# Changing a nanobody against ribosomal protein bS20

The target was bS20, a protein of the small ribosomal subunit, from a bacterium of the candidate phyla. The site was mainly helical and formed by two stretches of its chain.

Target sequence: MPIIKSAIKRAKQNEVRRKQLLPYRTTMKTMIRRIVDLTKAGKQDEAAKHLAETFKAIDTAAKKNIIHPKNAARKKARVARLVANTQ

Starting nanobody: QVQLVETGGGLVQTGGSLRLSCKASGRIFLIFTMGWFRQAPGKERDFVAKISSIDGTTTYADSVKGRFTISRDNASNMVYLLMNNLKPEDTAVYYCAAKALVTDSSGRTRISNYWGQGTQVTVSS

Computed backbone of the complex, before any changes:
Amino acid sequence: MPIIKSAIKRAKQNEVRRKQLLPYRTTMKTMIRRIVDLTKAGKQDEAAKHLAETFKAIDTAAKKNIIHPKNAARKKARVARLVANTQ
Amino acid sequence: QVQLVETGGGLVQTGGSLRLSCKASGRIFLIFTMGWFRQAPGKERDFVAKISSIDGTTTYADSVKGRFTISRDNASNMVYLLMNNLKPEDTAVYYCAAKALVTDSSGRTRISNYWGQGTQVTVSS
């Protein structure tokens, strides 16, 4: 039964890793949402206070392979454009 | 903290050309926009041209469209203004400007506008 025990161990390790990565995904989404909401309310100066930490959260998600590097670049460009009020 | 330095000004005859350069330096997290303004003696500072560092979109004052070209080099934080077919009315001090996100000593970020010292452009008849 070694194969069955090995598959059970691998499945448990995968679930542990998923739970370990969830806070990074959630943090990134929360930080982006804050920028979107503040800029929709016309509060670009308030949104700017959070842009650096939002970039860090996006870059961390890319480092953890939660998102692709191209996706991270697109997200950073979007939030930067919103804060700059260039649209 | 943030410094903009203009170069390339000078004296030129009507119909001539000049290329202005501006370098942004210092503790900058992100530049949103760079551009040029000009001020003739006794007048207010007027917009000339700007370029987005985010997507490259350019905007020109009507008085310079078709004669002036703004460009950028994001890797070096440089912006350029190529001024062709210069007229005496273009005589002014030209100021580089930037809208940027900067980090203060506490690690917080804020939007600020920055100006260079200016470079004189004189167009003789």
């Amino acid at each position: 039964m070694p194969i069955i025990k090995s598959a059970i161990k691998r499945a448990k390790q995968n679930e542990v890793r998923r739970k370990q990565l969830l806070p990074y995904r959630t943090t990134m989404k929360t930080m982006i949402r804050r920028i979107v909401d503040l800029t929709k309310a016309g509060k670009q100066d308030e949104a700017a206070k959070h842009l650096a930490e939002t970039f860090k959260a996006i870059d961390t998600a890319a480092k953890k392979n939660i998102i692709h590097p191209k996706n991270a670049a697109r997200k950073k460009a979007r939030v930067a454009r919103l804060v700059a009020n260039t649209q | 903290q943030v410094q903009l330095v203009e170069t390339g000004g000078g004296l030129v005859q009507t119909g001539g050309s000049l290329r202005l350069s501006c370098k942004a330096s210092g503790r900058i997290f992100l530049i949103f926009t760079m551009g040029w303004f000009r001020q003739a003696p006794g007048k207010e500072r007027d917009f000339v041209a700007k370029i987005s560092s985010i997507d490259g979109t350019t905007t020109y004052a009507d008085s310079v469209k078709g004669r002036f070209t703004i460009s950028r080099d994001n890797a070096s934080n440089m912006v350029y203004l190529l001024m062709n077919n210069l007229k005496p009315e273009d005589t002014a001090v030209y100021y580089c400007a930037a809208k940027a996100l900067v980090t203060d000593s506490s690690g917080r970020t804020r939007i600020s506008n920055y100006w260079g010292q200016g470079t004189q452009v004189t167009v003789s008849s």

On the target, one stretch ran from Gln44 to Phe55 and the other from Ala77 to Thr86. The binder was a 125-residue nanobody with three binding loops, CDR1 to CDR3, numbered here sequentially rather than by an antibody scheme. Nothing was measured in a laboratory: the structures were computed, and each effect was judged from the predicted interface. Every step was made on the running best and compared with it.

## Step 1: Ala100Leu and Arg108Lys

Neither Ala100 nor Arg108, both in the binder's CDR3, had a steady contact with the target. Replacing them with leucine and lysine was predicted to be advantageous, and both changes were carried forward.

The new residues made no steady contact either, but the binder's Phe32 gained packing against target Ala80, and its Ile111 against target Gln44. The benefit may have come indirectly through loop shape, and neither change could be credited alone.

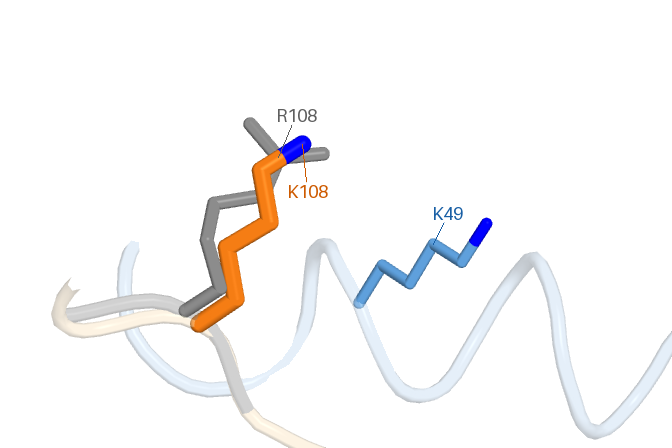
Arg108Lys near target Lys49, with the old side chain gray, the new one orange and the target blue. Throughout, dashed lines are the polar contacts of just the one model drawn; the discussion ignores those that don't recur across predictions.

## Step 2: Leu30Ile and Thr109Leu

Leu30, in CDR1, rested against target Phe55, while Thr109, in CDR3, formed a hydrogen bond to the backbone of target Ala48. With isoleucine and leucine in their places, the modelled interaction got much weaker.

No reliable pose emerged. Leucine at 109 adds bulk and lacks a hydroxyl, while isoleucine at 30 branches closer to the backbone, so either could have disturbed the fit.

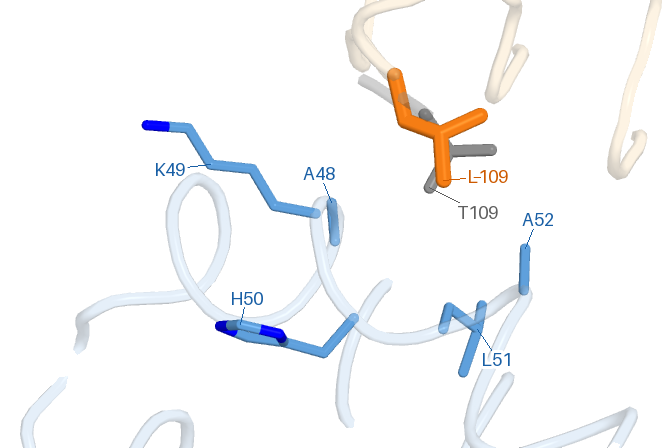
Thr109Leu, laid onto the earlier design's pose, beside target Ala48, Lys49 and Ala52.

## Step 3: Leu30Ile and Phe32Val

Here the change at Leu30, the neighbour of target Phe55, was paired with valine at CDR1 position 32. Phe32 had bridged both target stretches, touching Leu51, Ala80, Val83 and Ala84. The pair was predicted to be damaging.

The binder could not be placed with confidence. Valine was probably too short to span the ring's patch, though its effect was not separated from that of Leu30Ile.

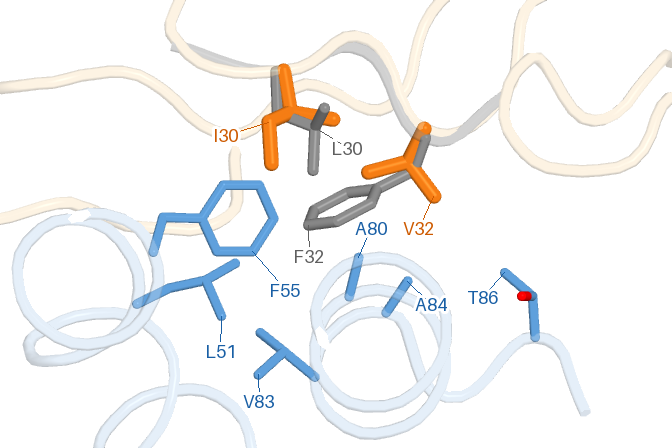
Phe32Val and Leu30Ile with target Leu51, Phe55, Ala80, Val83 and Ala84.

## Step 4: Ile111His

The binder's Ile111, in CDR3, lay against target Gln44, Ala48 and Val83. Histidine there weakened the modelled interaction.

It kept those neighbours and added a hydrogen bond to target Asp45, while binder Phe29 gained target Leu51. However, the binder's Phe32, Ile54 and Leu101 lost their packing with Leu51, Ala77 and Ala48, respectively. The polar ring seemed to shift the binder, and a new hydrogen bond need not repay lost hydrophobic contact.

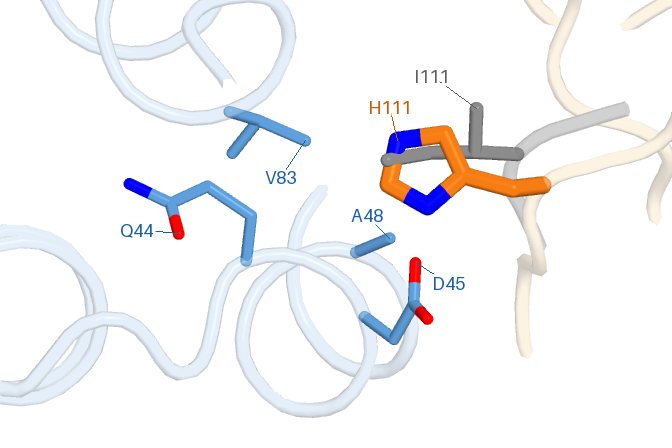
Ile111His among target Gln44, Asp45, Ala48 and Val83.

## Step 5: Leu30Arg

Arginine replaced the CDR1 leucine that packed against target Phe55. The predicted damage was large, and the complex had no dependable pose.

A long, charged side chain was probably a poor substitute on this nonpolar surface, where its charge would be partly shielded from water.

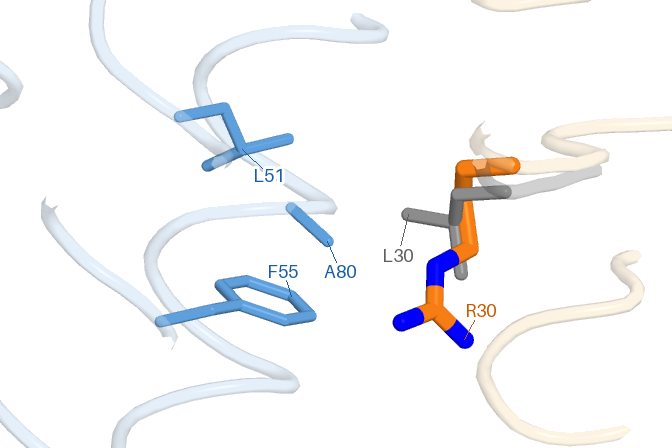
Leu30Arg near target Leu51, Phe55 and Ala80.

## Step 6: Phe29Tyr and Leu30Ile

In CDR1, Phe29 covered target Ala52 and Phe55, with Leu30 sharing Phe55. Changing them to tyrosine and isoleucine made the modelled interaction far weaker.

The binder's position became uncertain. Tyrosine's hydroxyl may have lacked a partner, but both contacts with Phe55 were altered at once, so the cause remained open.

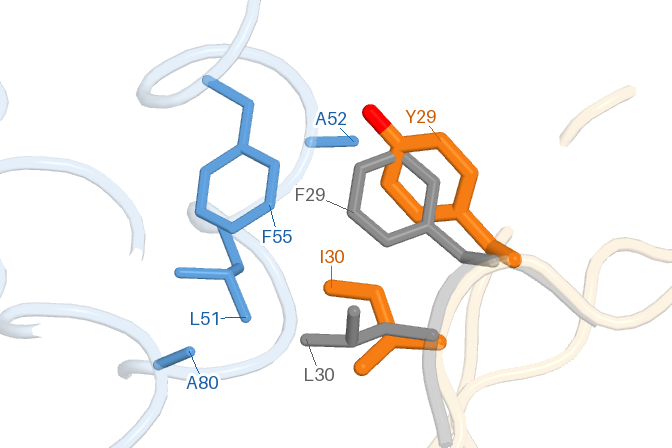
Phe29Tyr and Leu30Ile beside target Leu51, Ala52 and Phe55.

## Step 7: Phe29Leu and Phe32Val

Both CDR1 rings gave way to smaller aliphatic side chains: Phe29, which met target Ala52 and Phe55, and Phe32, which met Leu51, Ala80, Val83 and Ala84. This was predicted to be severely damaging.

No convincing arrangement was found. Both replacements were still hydrophobic, suggesting that size and shape also mattered at one or both positions.

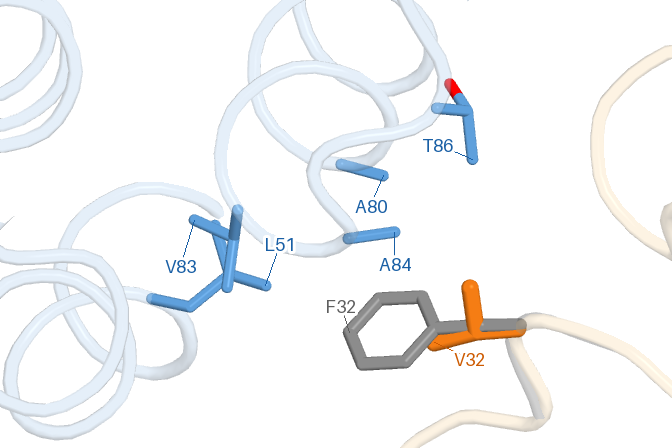
Phe32Val, laid onto the earlier design's pose, with target Leu51, Ala80, Val83 and Ala84.

## Step 8: Thr33Ser and Thr109Asn

Thr33, in CDR1, had no steady target contact, whereas Thr109 was hydrogen-bonded to the backbone of target Ala48. With serine and asparagine, the modelled interaction got weaker.

Ser33 still made no steady contact. Asn109 only grazed target Ala48, Lys49 and Ala52, without the hydrogen bond, and binder Phe32 lost target Leu51. A polar group at 109 may not suffice without the right geometry, although Thr33Ser could also have moved the adjacent Phe32.

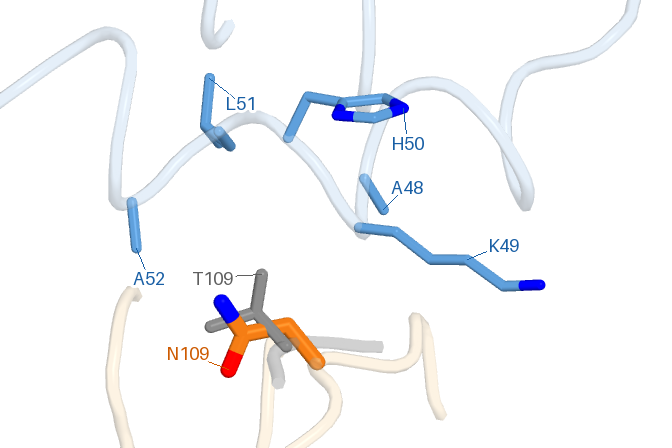
Thr109Asn beside target Ala48, Lys49 and Ala52.

## Step 9: Ile54Trp and Asp55Ser

In the binder's CDR2, Ile54 packed against target Ala77 and Ala80, and Asp55 lightly touched target Arg81. Tryptophan and serine in these positions were predicted to be highly damaging.

The pose was unresolved. Tryptophan may have been too bulky to lie against the helix, and serine gave up a negative charge near Arg81; either could have contributed.

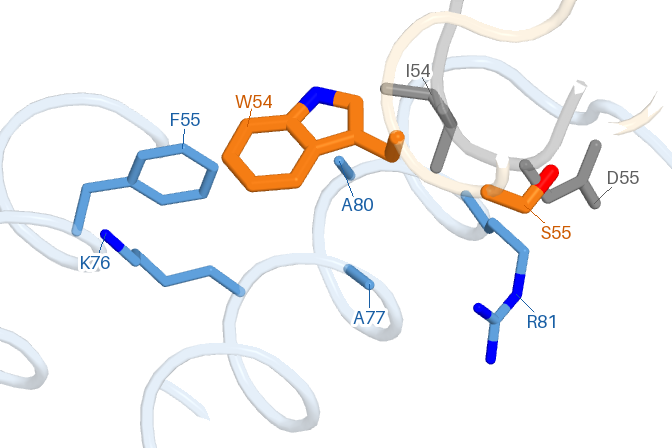
Ile54Trp and Asp55Ser near target Ala77, Ala80 and Arg81.

## Step 10: Leu30Ile

The binder's Leu30, which leaned on target Phe55, was now changed to isoleucine alone. The modelled interaction weakened, again without a trustworthy pose.

The two side chains are isomers, so shape was the likely cause. This change could therefore explain part of the losses in steps 2, 3 and 6. The larger losses in steps 2 and 6 suggested that Thr109Leu and Phe29Tyr added harm of their own.

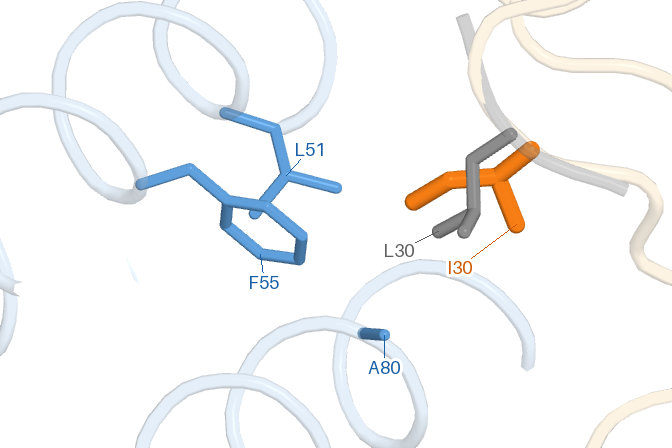
Leu30Ile with target Leu51, Phe55 and Ala80.

## Step 11: Phe32Tyr and Ile54Leu

Binder Phe32 sat among target Leu51, Ala80, Val83 and Ala84, and binder Ile54 against Ala77 and Ala80. Tyrosine and leucine were conservative replacements, and the prediction was that they were damaging.

The binder found no well-defined placement. A hydroxyl in a nonpolar patch or altered branching against the helix could each have been responsible.

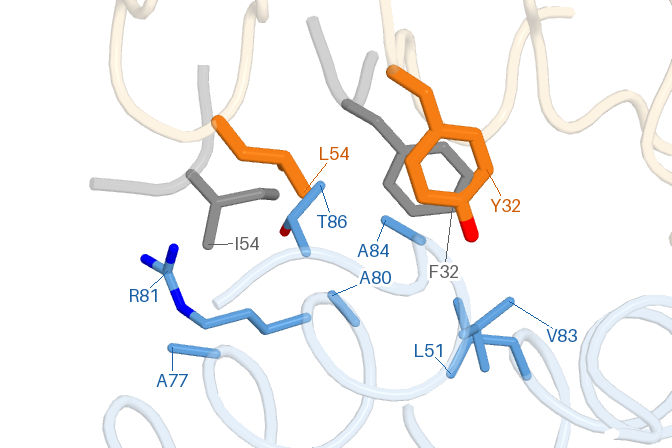
Phe32Tyr and Ile54Leu with target Leu51, Ala77, Ala80, Val83 and Ala84.

## Step 12: Phe32Arg and Arg110Tyr

Arginine replaced Phe32 on the target patch around Leu51 and Val83, and tyrosine replaced CDR3's Arg110, which only brushed target Ala48. The modelled interaction became much weaker.

There was no secure pose to inspect. Putting a charge into the hydrophobic patch was the more plausible cause, but it was not isolated.

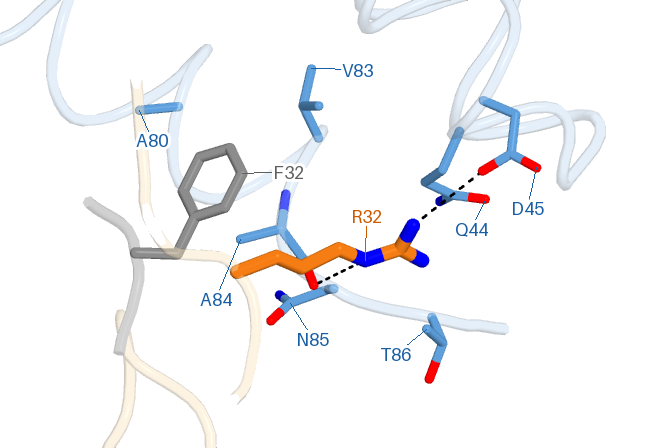
Phe32Arg near target Ala80, Val83 and Ala84.

## Step 13: Lys99Arg

Lys99, in CDR3, made only slight contact with target Ala84. Arginine was predicted to be tolerated, with essentially no difference, and the running best kept lysine.

Arg99 skimmed target Asp45 and Thr86 instead. Both side chains are long and positively charged, and exchanging such light contacts probably mattered little.

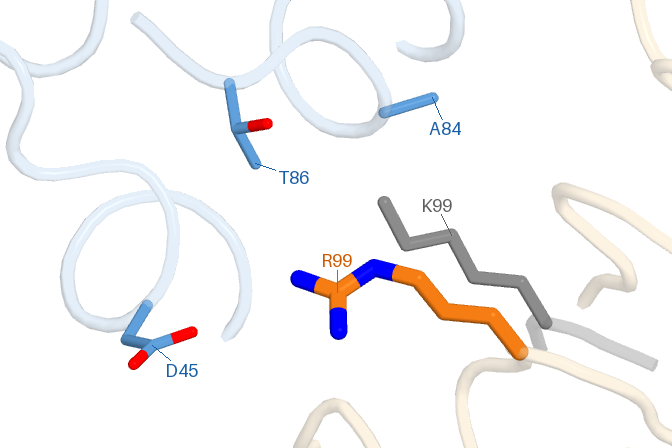
Lys99Arg near target Asp45, Ala84 and Thr86.

## Step 14: Phe32Asn

Asparagine alone replaced the CDR1 ring that touched target Leu51, Ala80, Val83 and Ala84. This change was predicted to be very damaging, and no clear pose remained.

Here the loss could be assigned to position 32. A small polar amide presumably could neither cover the patch nor satisfy its hydrogen bonds there, consistent with the other variants that lost this phenylalanine.

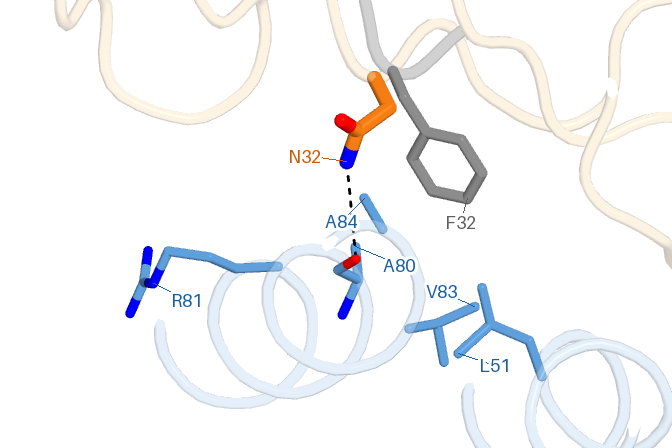
Phe32Asn among target Leu51, Ala80, Val83 and Ala84.

## Step 15: Thr109Gly

Glycine removed the side chain of binder Thr109, the residue hydrogen-bonded to the backbone of target Ala48. The modelled interaction got much stronger, and the change was carried forward.

Gly109 formed backbone-to-backbone hydrogen bonds with target Ala48 and Lys49, and binder Lys108 now packed against Lys49. Glycine's small size and flexibility probably let CDR3 approach the helix more closely. That would also fit the poorer predictions for the variants with leucine or asparagine here.

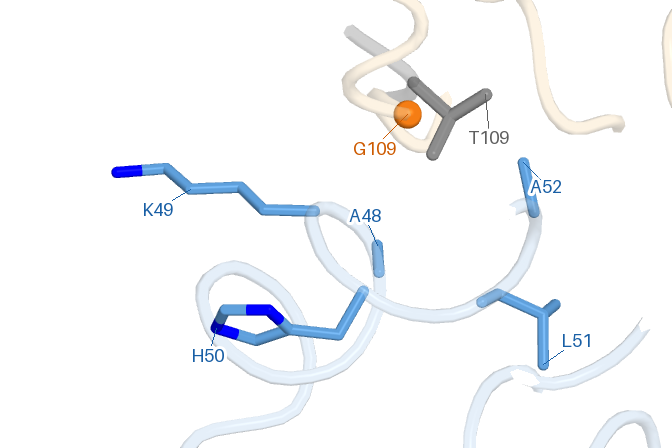
Thr109Gly beside target Ala48, Lys49 and Ala52.

## Step 16: Ile54Leu and Ile111Thr

In the new running best, binder Ile54 contacted target Ala77, Ala80 and Arg81, and binder Ile111 contacted Gln44, Ala48 and Val83. Substituting leucine and threonine sharply weakened the modelled interaction.

Leu54 kept Ala80 and Arg81 but lost Ala77, while Thr111 scarcely reached Ala48 and Val83. Gly109 also lost its hydrogen bond with Ala48. Looser packing may have unseated CDR3, though the two changes could not be separated.

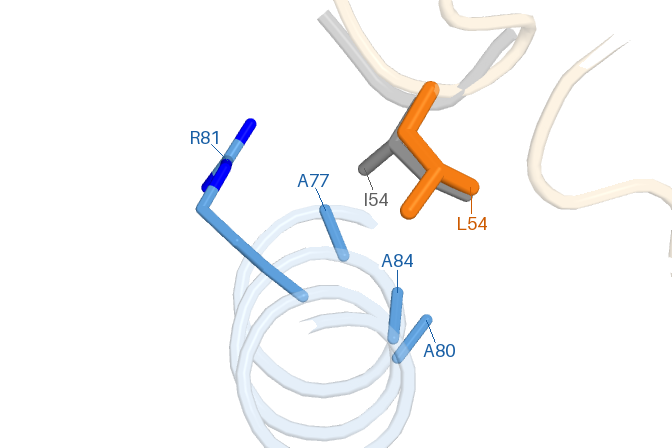
Ile54Leu near target Ala77, Ala80 and Arg81.

## The resulting design

The best design overall came from step 15 and carried Ala100Leu, Arg108Lys and Thr109Gly. Its predicted interaction was far stronger than that of the start, with moderate confidence in the interface.

Final nanobody: QVQLVETGGGLVQTGGSLRLSCKASGRIFLIFTMGWFRQAPGKERDFVAKISSIDGTTTYADSVKGRFTISRDNASNMVYLLMNNLKPEDTAVYYCAAKLLVTDSSGKGRISNYWGQGTQVTVSS

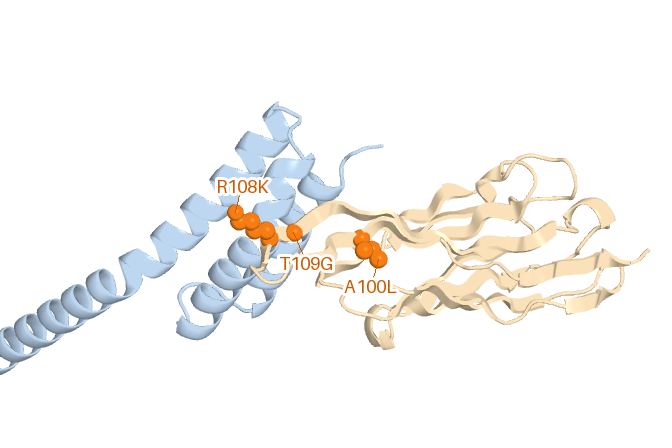
The final complex, with the target pale blue, the binder pale orange and the side chains that differ from the start as orange spheres.

## What the target wanted from a binder

The predictions favored closely fitted hydrophobic side chains. In CDR1, these were Phe32 across target Leu51, Ala80, Val83 and Ala84, Leu30 against Phe55, and Phe29 over Ala52 and Phe55. Binder Ile54 covered target Ala77, Ala80 and Arg81, while Leu101 and Ile111 packed around target Ala48. The evidence for Phe29 and Ile54 came only from paired changes, and Leu101 was never varied.

At binder position 109, the predictions favored glycine, with its backbone bonded to target Ala48 and Lys49 and with Lys108 packed alongside. Position 99 accepted either lysine or arginine before Gly109 was introduced, and in the final design Lys99 formed a hydrogen bond to the backbone of target Ala84.

The predictions argued against polar or charged residues at binder positions 30, 32 and 111, against bulk at 109, and against assuming that leucine and isoleucine are interchangeable.